Reading a minibinder's interface with a bacterial PPC domain-containing protein

The target, a bacterial PPC domain-containing protein: MMNYKRIDDKIYISVDKGEFINQKLLEVSEIESLTSGWISGLGAISDVEIAYYDIDEKIYVKKIYDEDYELLSLTGNVTLLDQKPFIHTHISFSDTRFNAYGGHLFDAKVIAACELLILASPYKLNRKLNCNIGLSLWDL

The starting binder, 63 residues long: SDPLSWDEIRRLTREYLGDDGTYSEALDYAMQRAGLYAVSGDDPAERESARAAYRALLERLRR

In silico complex, binder last:
Amino acid sequence: MMNYKRIDDKIYISVDKGEFINQKLLEVSEIESLTSGWISGLGAISDVEIAYYDIDEKIYVKKIYDEDYELLSLTGNVTLLDQKPFIHTHISFSDTRFNAYGGHLFDAKVIAACELLILASPYKLNRKLNCNIGLSLWDL
Amino acid sequence: SDPLSWDEIRRLTREYLGDDGTYSEALDYAMQRAGLYAVSGDDPAERESARAAYRALLERLRR
């Protein structure tokens, strides 16, 4: 069971050690039937999989960071894609020498604590494929 | 058949992509759909089918 509380449009989430950030965001989004929301957070992570979107090739290029890191920032949103929640997050994180890295988050494992906030909205925000870019963008 | 855990979904995806692999947004979506079935209250048979489909997709893409 996920450790979270909802107060009005605010959902406070504490991700346990050994759990994965995007998966837990997706789980909470499904349980709460979210249709849109903004996400922010911080914590301590490992087993980090991030990507960079190559605009010309229209593909993500993945990289793995498998040490222990400080999660400095997580920013993202939950929206609908084909009537299901879809998590889109970017992170920045630092190593023990305080070098910083970042990218589009595929997922990352929590090693001590990870604290997230979802600002939920009743707006039914769907994503639609933009063929020119190769990504499903907000369909406003 | 054995249901895929989230850990196994991630492991299979990593084995397919490798350290510096590339992927389209469709894989991101497919992985999230498989993970959703792990936690939803949907029909257990549908959950198993979706997980099995994800495993089969990854095995196909390895070629």
């Amino acid at each position: 069971m996920m450790n979270y509380k909802r107060i009005d449009d605010k959902i406070y989430i504490s991700v346990d050690k050994g759990e994965f950030i995007n998966q837990k965001l997706l789980e909470v989004s499904e349980i709460e039937s979210l249709t849109s929301g903004w996400i922010s957070g911080l914590g301590a992570i490992s087993d980090v999989e991030i990507a960079y979107y190559d605009i010309d090739e229209k593909i993500y290029v993945k990289k793995i960071y498998d040490e222990d890191y400080e999660l400095l920032s997580l920013t993202g949103n939950v929206t609908l894609l084909d009537q299901k929640p879809f998590i889109h997050t970017h992170i920045s994180f630092s190593d023990t020498r305080f070098n910083a890295y970042g990218g589009h988050l595929f997922d990352a494992k929590v090693i001590a604590a990870c604290e997230l906030l979802i600002l939920a909205s009743p707006y039914k925000l769907n994503r639609k494929l933009n063929c020119n870019i190769g990504l499903s963008l907000w369909d406003l | 058949s054995d249901p895929l855990s989230w850990d196994e979904i991630r492991r299979l995806t990593r084995e397919y992509l490798g350290d510096d692999g590339t992927y389209s947004e469709a894989l991101d979506y497919a992985m999230q759909r498989a993970g959703l079935y792990a936690v939803s209250g949907d029909d257990p048979a549908e959950r198993e089918s979706a997980r099995a489909a994800y495993r089969a997709l990854l095995e196909r893409l390895r070629r």

The binder's short strand pairs with the target strand carrying Tyr60 and Lys62. Its first helix faces target Phe20 and the acidic Asp47 and Glu49, while its second runs past target Phe106, Phe86 and Leu26. All structures and binding outcomes here are computed, not measured. Each trial makes substitutions in the reference, meaning the best design so far.

Q: Binder Trp6 rests on target Phe20 and Gln23, Thr13 on target Phe106, and Tyr23 on target Ala51, Tyr60, Lys62 and Phe106. Are Trp6Tyr, Thr13Glu and Tyr23Met bad news for binding?

A: Yes, predicted binding suffers. No reliable pose emerges, so the contacts cannot tell us which substitution is responsible.

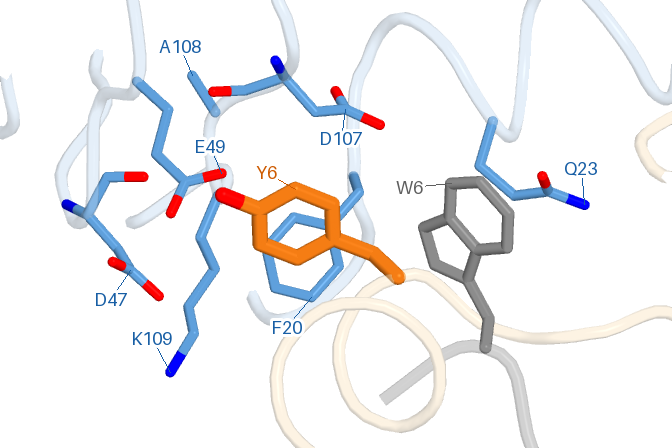
Trp6Tyr overlaid on the reference pose near target Phe20 and Gln23, with old side chains gray, new ones orange and target residues blue. Here and below, any dashes link polar atoms that lie close in one sampled model; only those that persist from model to model count as bonds in the text.

Q: Binder Trp6 lies on target Phe20 and Gln23, Asp19 grazes the target strand, and Leu36 meets target Leu26, Glu30 and Lys84. Would you expect Trp6Tyr, Asp19Glu and Leu36His to help?

A: No, modelled engagement seems unaffected. Tyr6 adds a hydrogen bond to target Asp107, Glu19 makes no lasting contact, and His36 lets go of target Lys84. Gains and losses may cancel.

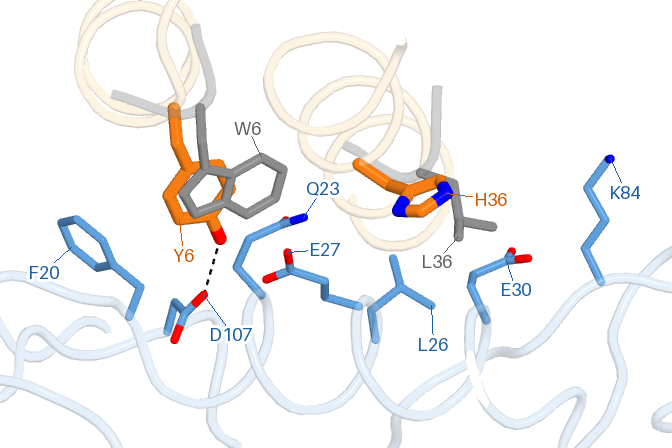
Trp6Tyr and Leu36His with target Phe20, Asp107, Leu26 and Glu30.

Q: Binder Gly21 pairs backbones with target Lys62, while Asp28 hydrogen-bonds to target His104 and touches Phe106. If the reference acquires Gly21Ala and Asp28Gln, which way does binding move?

A: Downward, the prediction says. The placement becomes uncertain, and either substitution could be the cause.

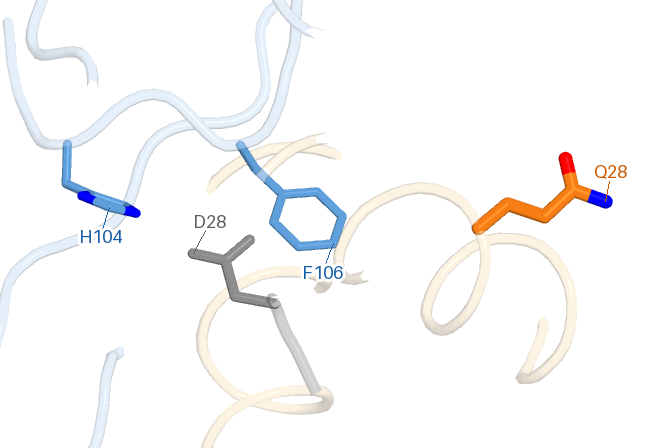
Asp28Gln overlaid on the reference pose beside target His104 and Phe106.

Q: Is Gly21Glu alone, at that backbone pairing with target Lys62, an upgrade?

A: No, it is a predicted downgrade, without a dependable pose. A nearby lysine does not guarantee that an acid will help. This position may need glycine's small size or backbone freedom.

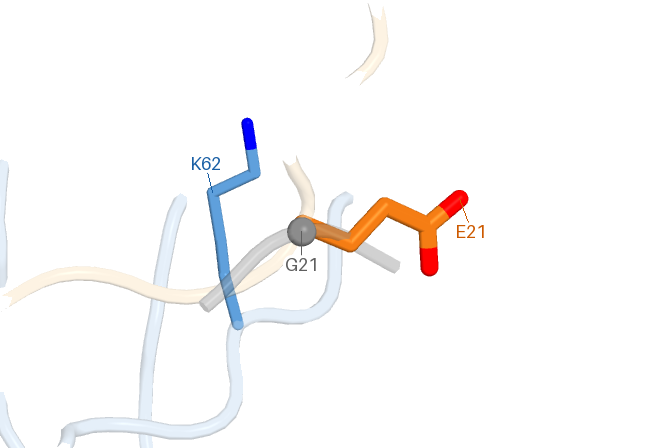
Gly21Glu beside target Lys62.

Q: Binder Gln32 touches target Leu26, Phe86 and Ile87, hydrogen-bonding to the Ile87 backbone. If Gln32Val were the only difference, would binding stay the same?

A: No, it is predicted to decrease, and the pose is unresolved. Valine is shorter, nonpolar and less comfortable in helices, any of which could matter.

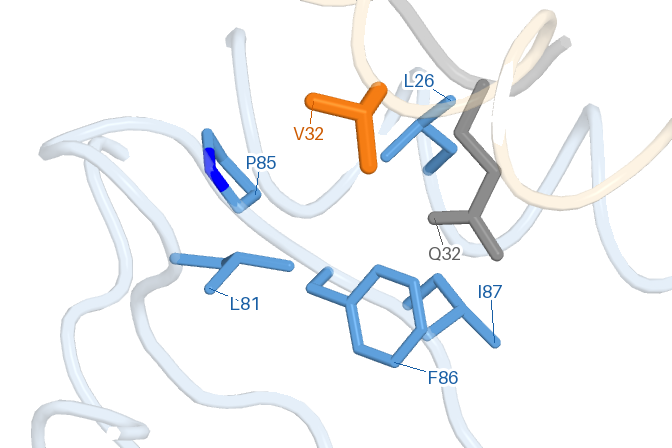
Gln32Val overlaid on the reference pose near target Leu26, Phe86 and Ile87.

Q: Binder Trp6 sits on target Phe20 and Gln23, Asp28 on target His104 and Phe106, and Arg33 on target Lys84. Do Trp6Tyr, Asp28Gln and Arg33Tyr spell trouble?

A: No, predicted binding rises, and this becomes the reference. Tyr6 hydrogen-bonds to target Asp107, and Gln28 adds a bond to the target's Leu105 backbone. Tyr33 spreads over target Leu26, Glu30 and Lys84, bonding to Glu30 and the Pro85 backbone, while binder Gln32 leaves target Phe86 and Ile87. Removing a positive charge beside a lysine plausibly helps, but the credit is shared.

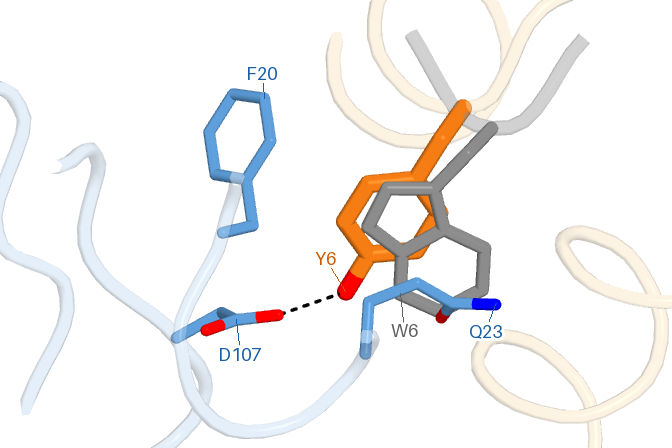
Trp6Tyr with target Phe20, Gln23 and Asp107.

Q: Binder Thr13 now only brushes target Phe106, while Tyr23 still pairs with target Tyr60 and covers Ala51, Lys62 and Phe106. Should Thr13Glu and Tyr23Met help engagement?

A: Yes, they are predicted to help, and both are kept. Met23 preserves the backbone pairing and the Phe106 contact. Glu13 sits near the like-charged target Glu49, and Tyr6 loses target Asp107, but binder Asp7 and Arg14 gain salt bridges to target Lys109 and Asp66. This pair, with Tyr6, lowered predicted binding in the first trial, so its value apparently depends on having Gln28, Tyr33 or both.

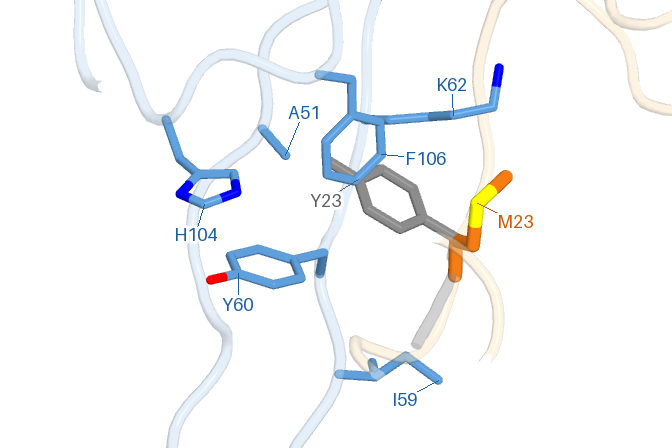
Tyr23Met with target Tyr60, Lys62 and Phe106.

Q: Binder Asp19 now pairs backbones with target Ile64, and Ser24 skims target Ile59 and Tyr60. Binder Glu25 lies among target Tyr60, Phe86 and Leu135, hydrogen-bonding to Ser136. Where would Asp19Glu, Ser24Met and Glu25Asp take binding?

A: Sharply downward in the model, with no trustworthy pose. The shorter Asp25 may not reach Ser136, though it is not tested alone.

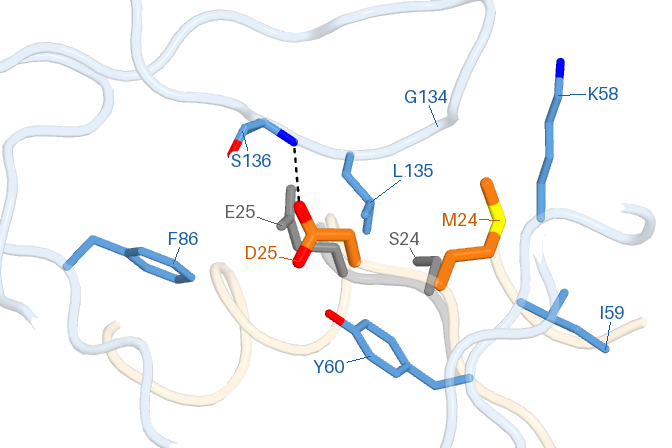
Glu25Asp and Ser24Met near target Tyr60, Phe86 and Ser136.

Q: Binder Gly21 still pairs with target Lys62. Is Gly21Ala by itself an improvement?

A: No, it is a computed step down. Ala21 keeps that pairing, but binder Asp19 loses its backbone bond to target Ile64. As with glutamate, adding a side chain seems to disturb a stretch suited to glycine.

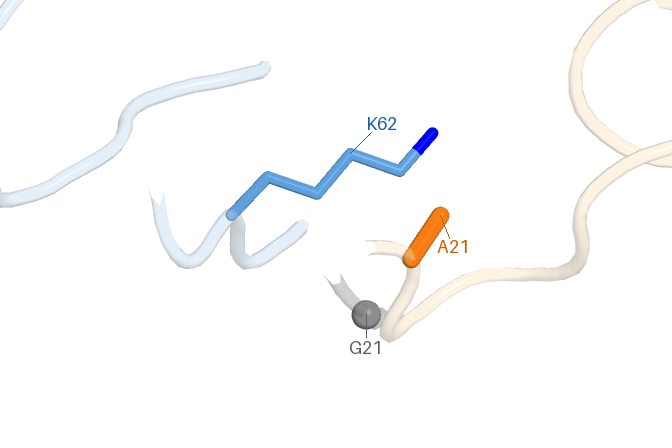
Gly21Ala beside target Lys62.

Q: Binder Arg14 forms salt bridges with target Asp47 and Asp66. Binder Tyr29 rests on target Leu81 and Phe86, bonding to the backbone of Leu81, Lys84 and Pro85. Would Arg14Glu and Tyr29Trp leave binding unchanged?

A: No, predicted binding falls steeply and no pose is convincing. Glutamate would face acids, and tryptophan is bulkier and lacks the hydroxyl, so both are suspects.

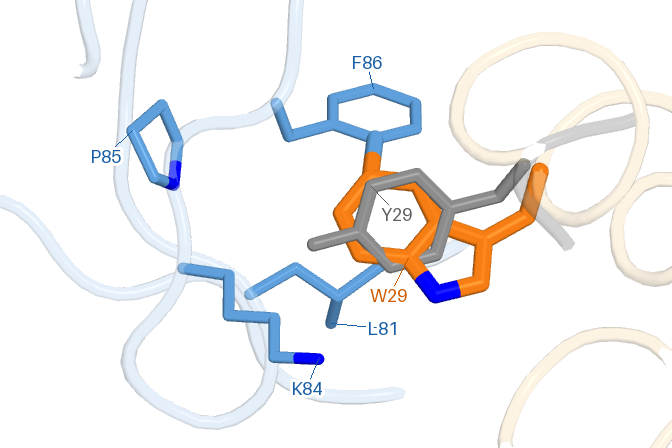
Tyr29Trp near target Leu81, Lys84, Pro85 and Phe86.

Q: Binder Tyr6 leans on target Phe20 and Gln23, and Leu36 on target Leu26 and Glu27. Are Tyr6Val and Leu36Tyr bad news?

A: Yes, predicted binding suffers badly, with no settled placement. Valine may cover too little of Phe20, or tyrosine may crowd the target helix.

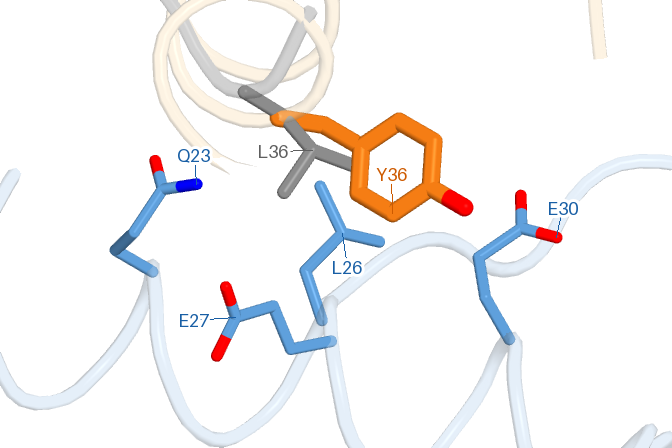
Leu36Tyr near target Leu26, Glu27 and Glu30.

Q: Would you expect Leu36His alone, against that same target Leu26 and Glu27, to help?

A: Yes, it should help by the prediction, and it joins the reference. His36 keeps both contacts and hydrogen-bonds to target Glu30. Binder Tyr37 also engages Glu30 as Tyr33 releases it, and Glu13 gains a salt bridge to target Lys62. A ring that both packs and donates a hydrogen bond likely suits this partly acidic patch. In the second trial, with different neighbors, His36 made no such bond.

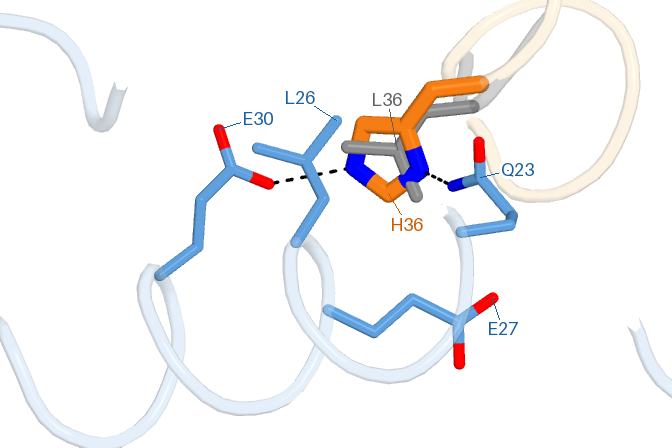
Leu36His with target Leu26, Glu27 and Glu30.

Q: Binder Gln28 touches target Phe106, while Tyr33 covers target Leu26 and Lys84 and bonds to the Pro85 backbone. Which way would Gln28Phe and Tyr33Glu push binding?

A: Far downward, most likely, according to the model. Phe28 still touches Phe106, and Glu33 forms a salt bridge with Lys84 but gives up Leu26 and Pro85. Binder Glu25 also loses a hydrogen bond to target Ser136. The new charge pair apparently cannot repay the losses.

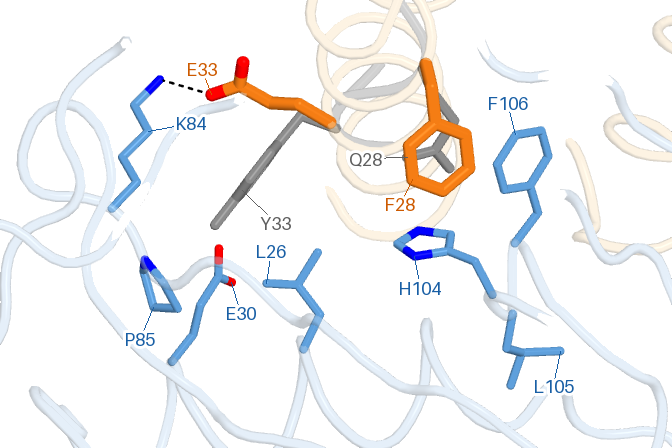
Tyr33Glu and Gln28Phe with target Leu26, Lys84 and Phe106.

Q: Binder Asp19 pairs with target Ile64, Gln28 meets target Phe106, and His36 bonds to target Glu30. Are Asp19Trp, Gln28Trp and His36Ser an upgrade?

A: No, they are a large predicted downgrade, without a credible pose. The tryptophans may be too bulky and serine too short, but their effects cannot be separated.

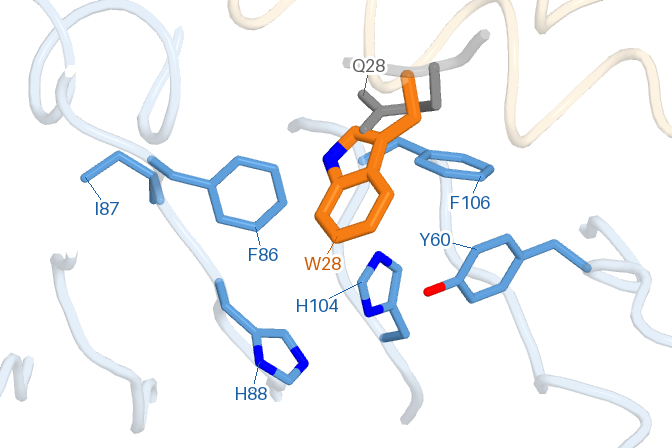
Gln28Trp near target His104 and Phe106.

Q: Binder Glu25 bonds to both the side chain and backbone of target Ser136, and Gln28 touches target Phe106. With Glu25Tyr and Gln28Tyr, would binding hold steady?

A: No, it is computed to decrease. Tyr25 fills the same site but keeps only the backbone bond to Ser136, while Tyr28 bonds to the Phe106 backbone. Binder Tyr29 and Gln32 lose target Leu81 and Leu26, respectively, suggesting that the larger rings displace the helix.

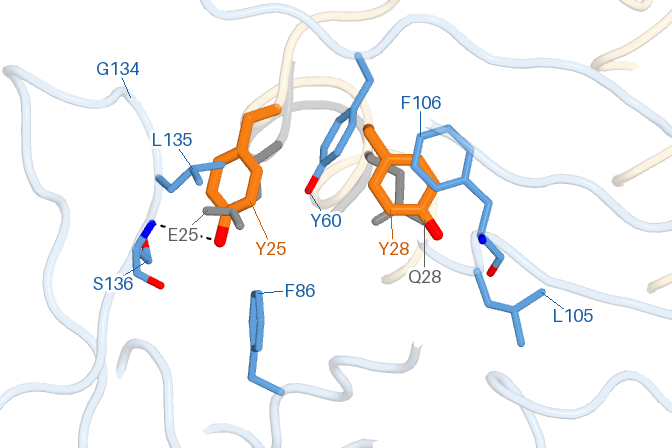
Glu25Tyr and Gln28Tyr with target Tyr60, Phe106 and Ser136.

Q: Binder Glu13 forms a salt bridge with target Lys62 near Glu49, and Thr22 rests on target Ile59 and Val61. Do Glu13Val and Thr22Ser hurt?

A: Yes, predicted binding suffers greatly. Both new residues make only glancing contact, and binder Gly18 and Asp19 lose their backbone bonds to the target strand. The acid and threonine's methyl group may each help hold that edge in place.

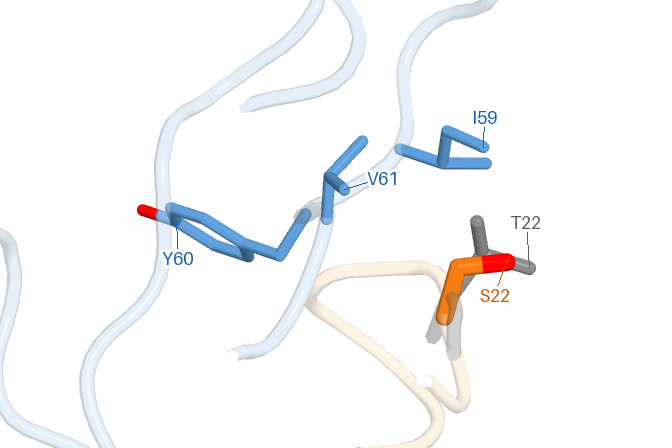
Thr22Ser with target Ile59, Tyr60 and Val61.

Q: Binder Asp19 pairs with target Ile64, Asp20 grazes target Lys62 and Lys63, and Glu25 bonds to target Ser136. Should Asp19Asn, Asp20Arg and Glu25Gln aid engagement?

A: No, they are predicted to hinder it severely. Asn19 keeps the pairing, Arg20 hardly reaches Lys62, and Gln25 retains only the backbone bond to Ser136. Binder Arg14 loses target Asp66. These contact changes seem modest for such a drop; stripping negative charge near target lysines may contribute.

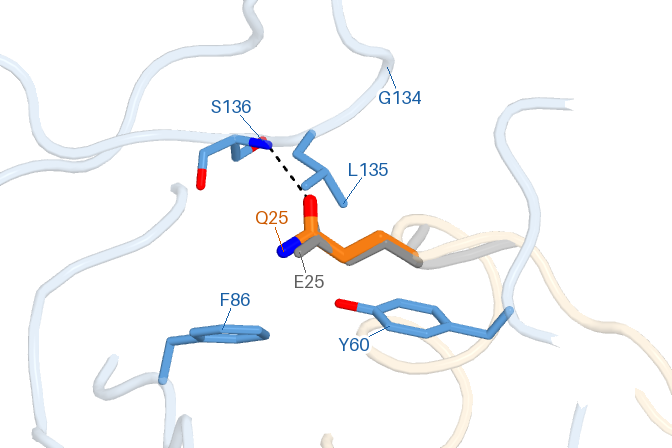
Glu25Gln with target Tyr60, Phe86 and Ser136.

Q: Binder Arg10 lies on target Phe20, forms salt bridges with Asp47 and Glu49, and bonds to the Asp47 and Asp107 backbones. Binder Tyr29 bonds to the target's Leu81 backbone. Where would Arg10Lys and Tyr29Phe move binding?

A: Downward, by the prediction. Lys10 keeps only Phe20 and Glu49, while Phe29 packs as before without the hydrogen bond. Preserving charge and shape is probably not enough where arginine's forked tip and tyrosine's hydroxyl have partners.

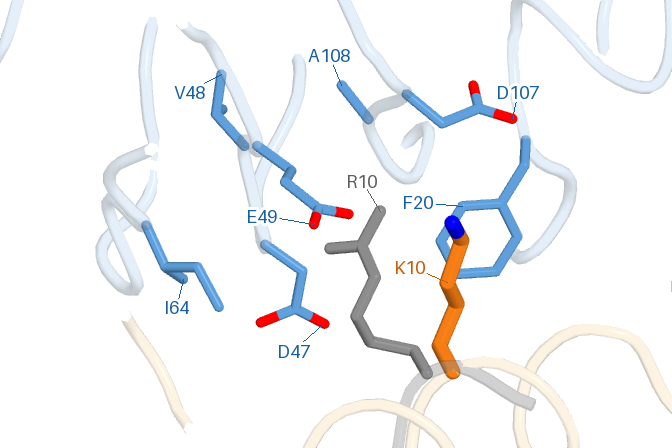
Arg10Lys with target Phe20, Asp47, Glu49 and Asp107.

Q: Binder Glu13 meets target Lys62, Asp19 pairs with target Ile64, and Gln32 touches target Leu26. Are Glu13Asp, Asp19His and Gln32Trp an upgrade?

A: No, they are a steep predicted downgrade, and the pose is uncertain. Lost reach at position 13 or crowding at 32 is plausible, but neither is isolated.

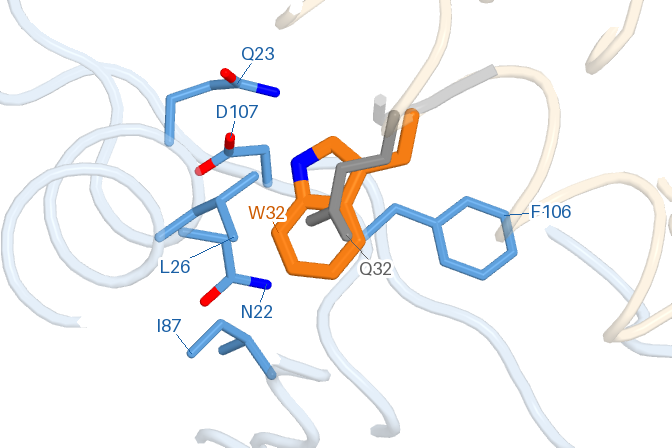
Gln32Trp near target Gln23, Leu26 and Phe106.

The best design is therefore the reference from the twelfth trial, carrying Trp6Tyr, Thr13Glu, Tyr23Met, Asp28Gln, Arg33Tyr and Leu36His. It is predicted to bind far better than the start, with a confidently modelled interface.

Its sequence: SDPLSYDEIRRLEREYLGDDGTMSEALQYAMQYAGHYAVSGDDPAERESARAAYRALLERLRR

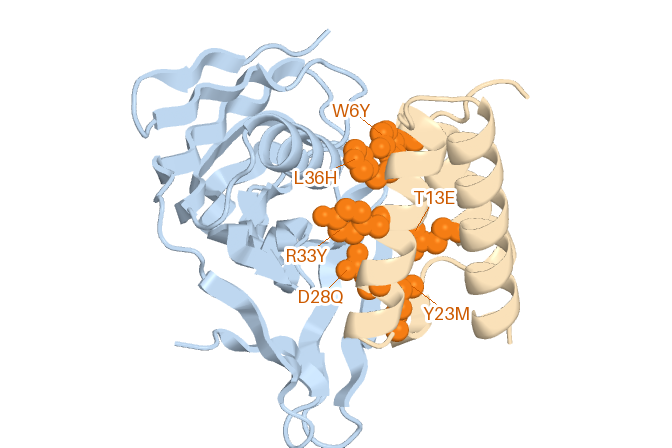
The final complex, with the target pale blue, the binder pale orange and side chains that differ from the start as orange spheres.

What does this target want? The predictions favor a binder paired along target Tyr60, Lys62 and Ile64 through the backbones of Met23, Gly21 and Asp19, with Thr22 covering target Ile59 and Val61. On the first helix, they favor an aromatic at 6 against target Phe20, arginines at 10 and 14 facing the target's acids, and glutamate at 13 toward target Lys62.

On the second helix, they favor side chains that can both pack and hydrogen-bond: Glu25 at target Ser136, Gln28 at Phe106, Tyr29 and Tyr33 along the Leu81 to Phe86 stretch, Gln32 at Leu26, and His36 at Glu30.

Tested alone, alanine or glutamate at binder position 21 and valine at 32 lower predicted binding. Less certainly, because the evidence comes from combined substitutions, the predictions discourage aromatics at 28, replacing Glu25, removing the acids at 19 and 20, and trading away the hydrogen-bonding groups of Arg10, Tyr29 or Tyr33.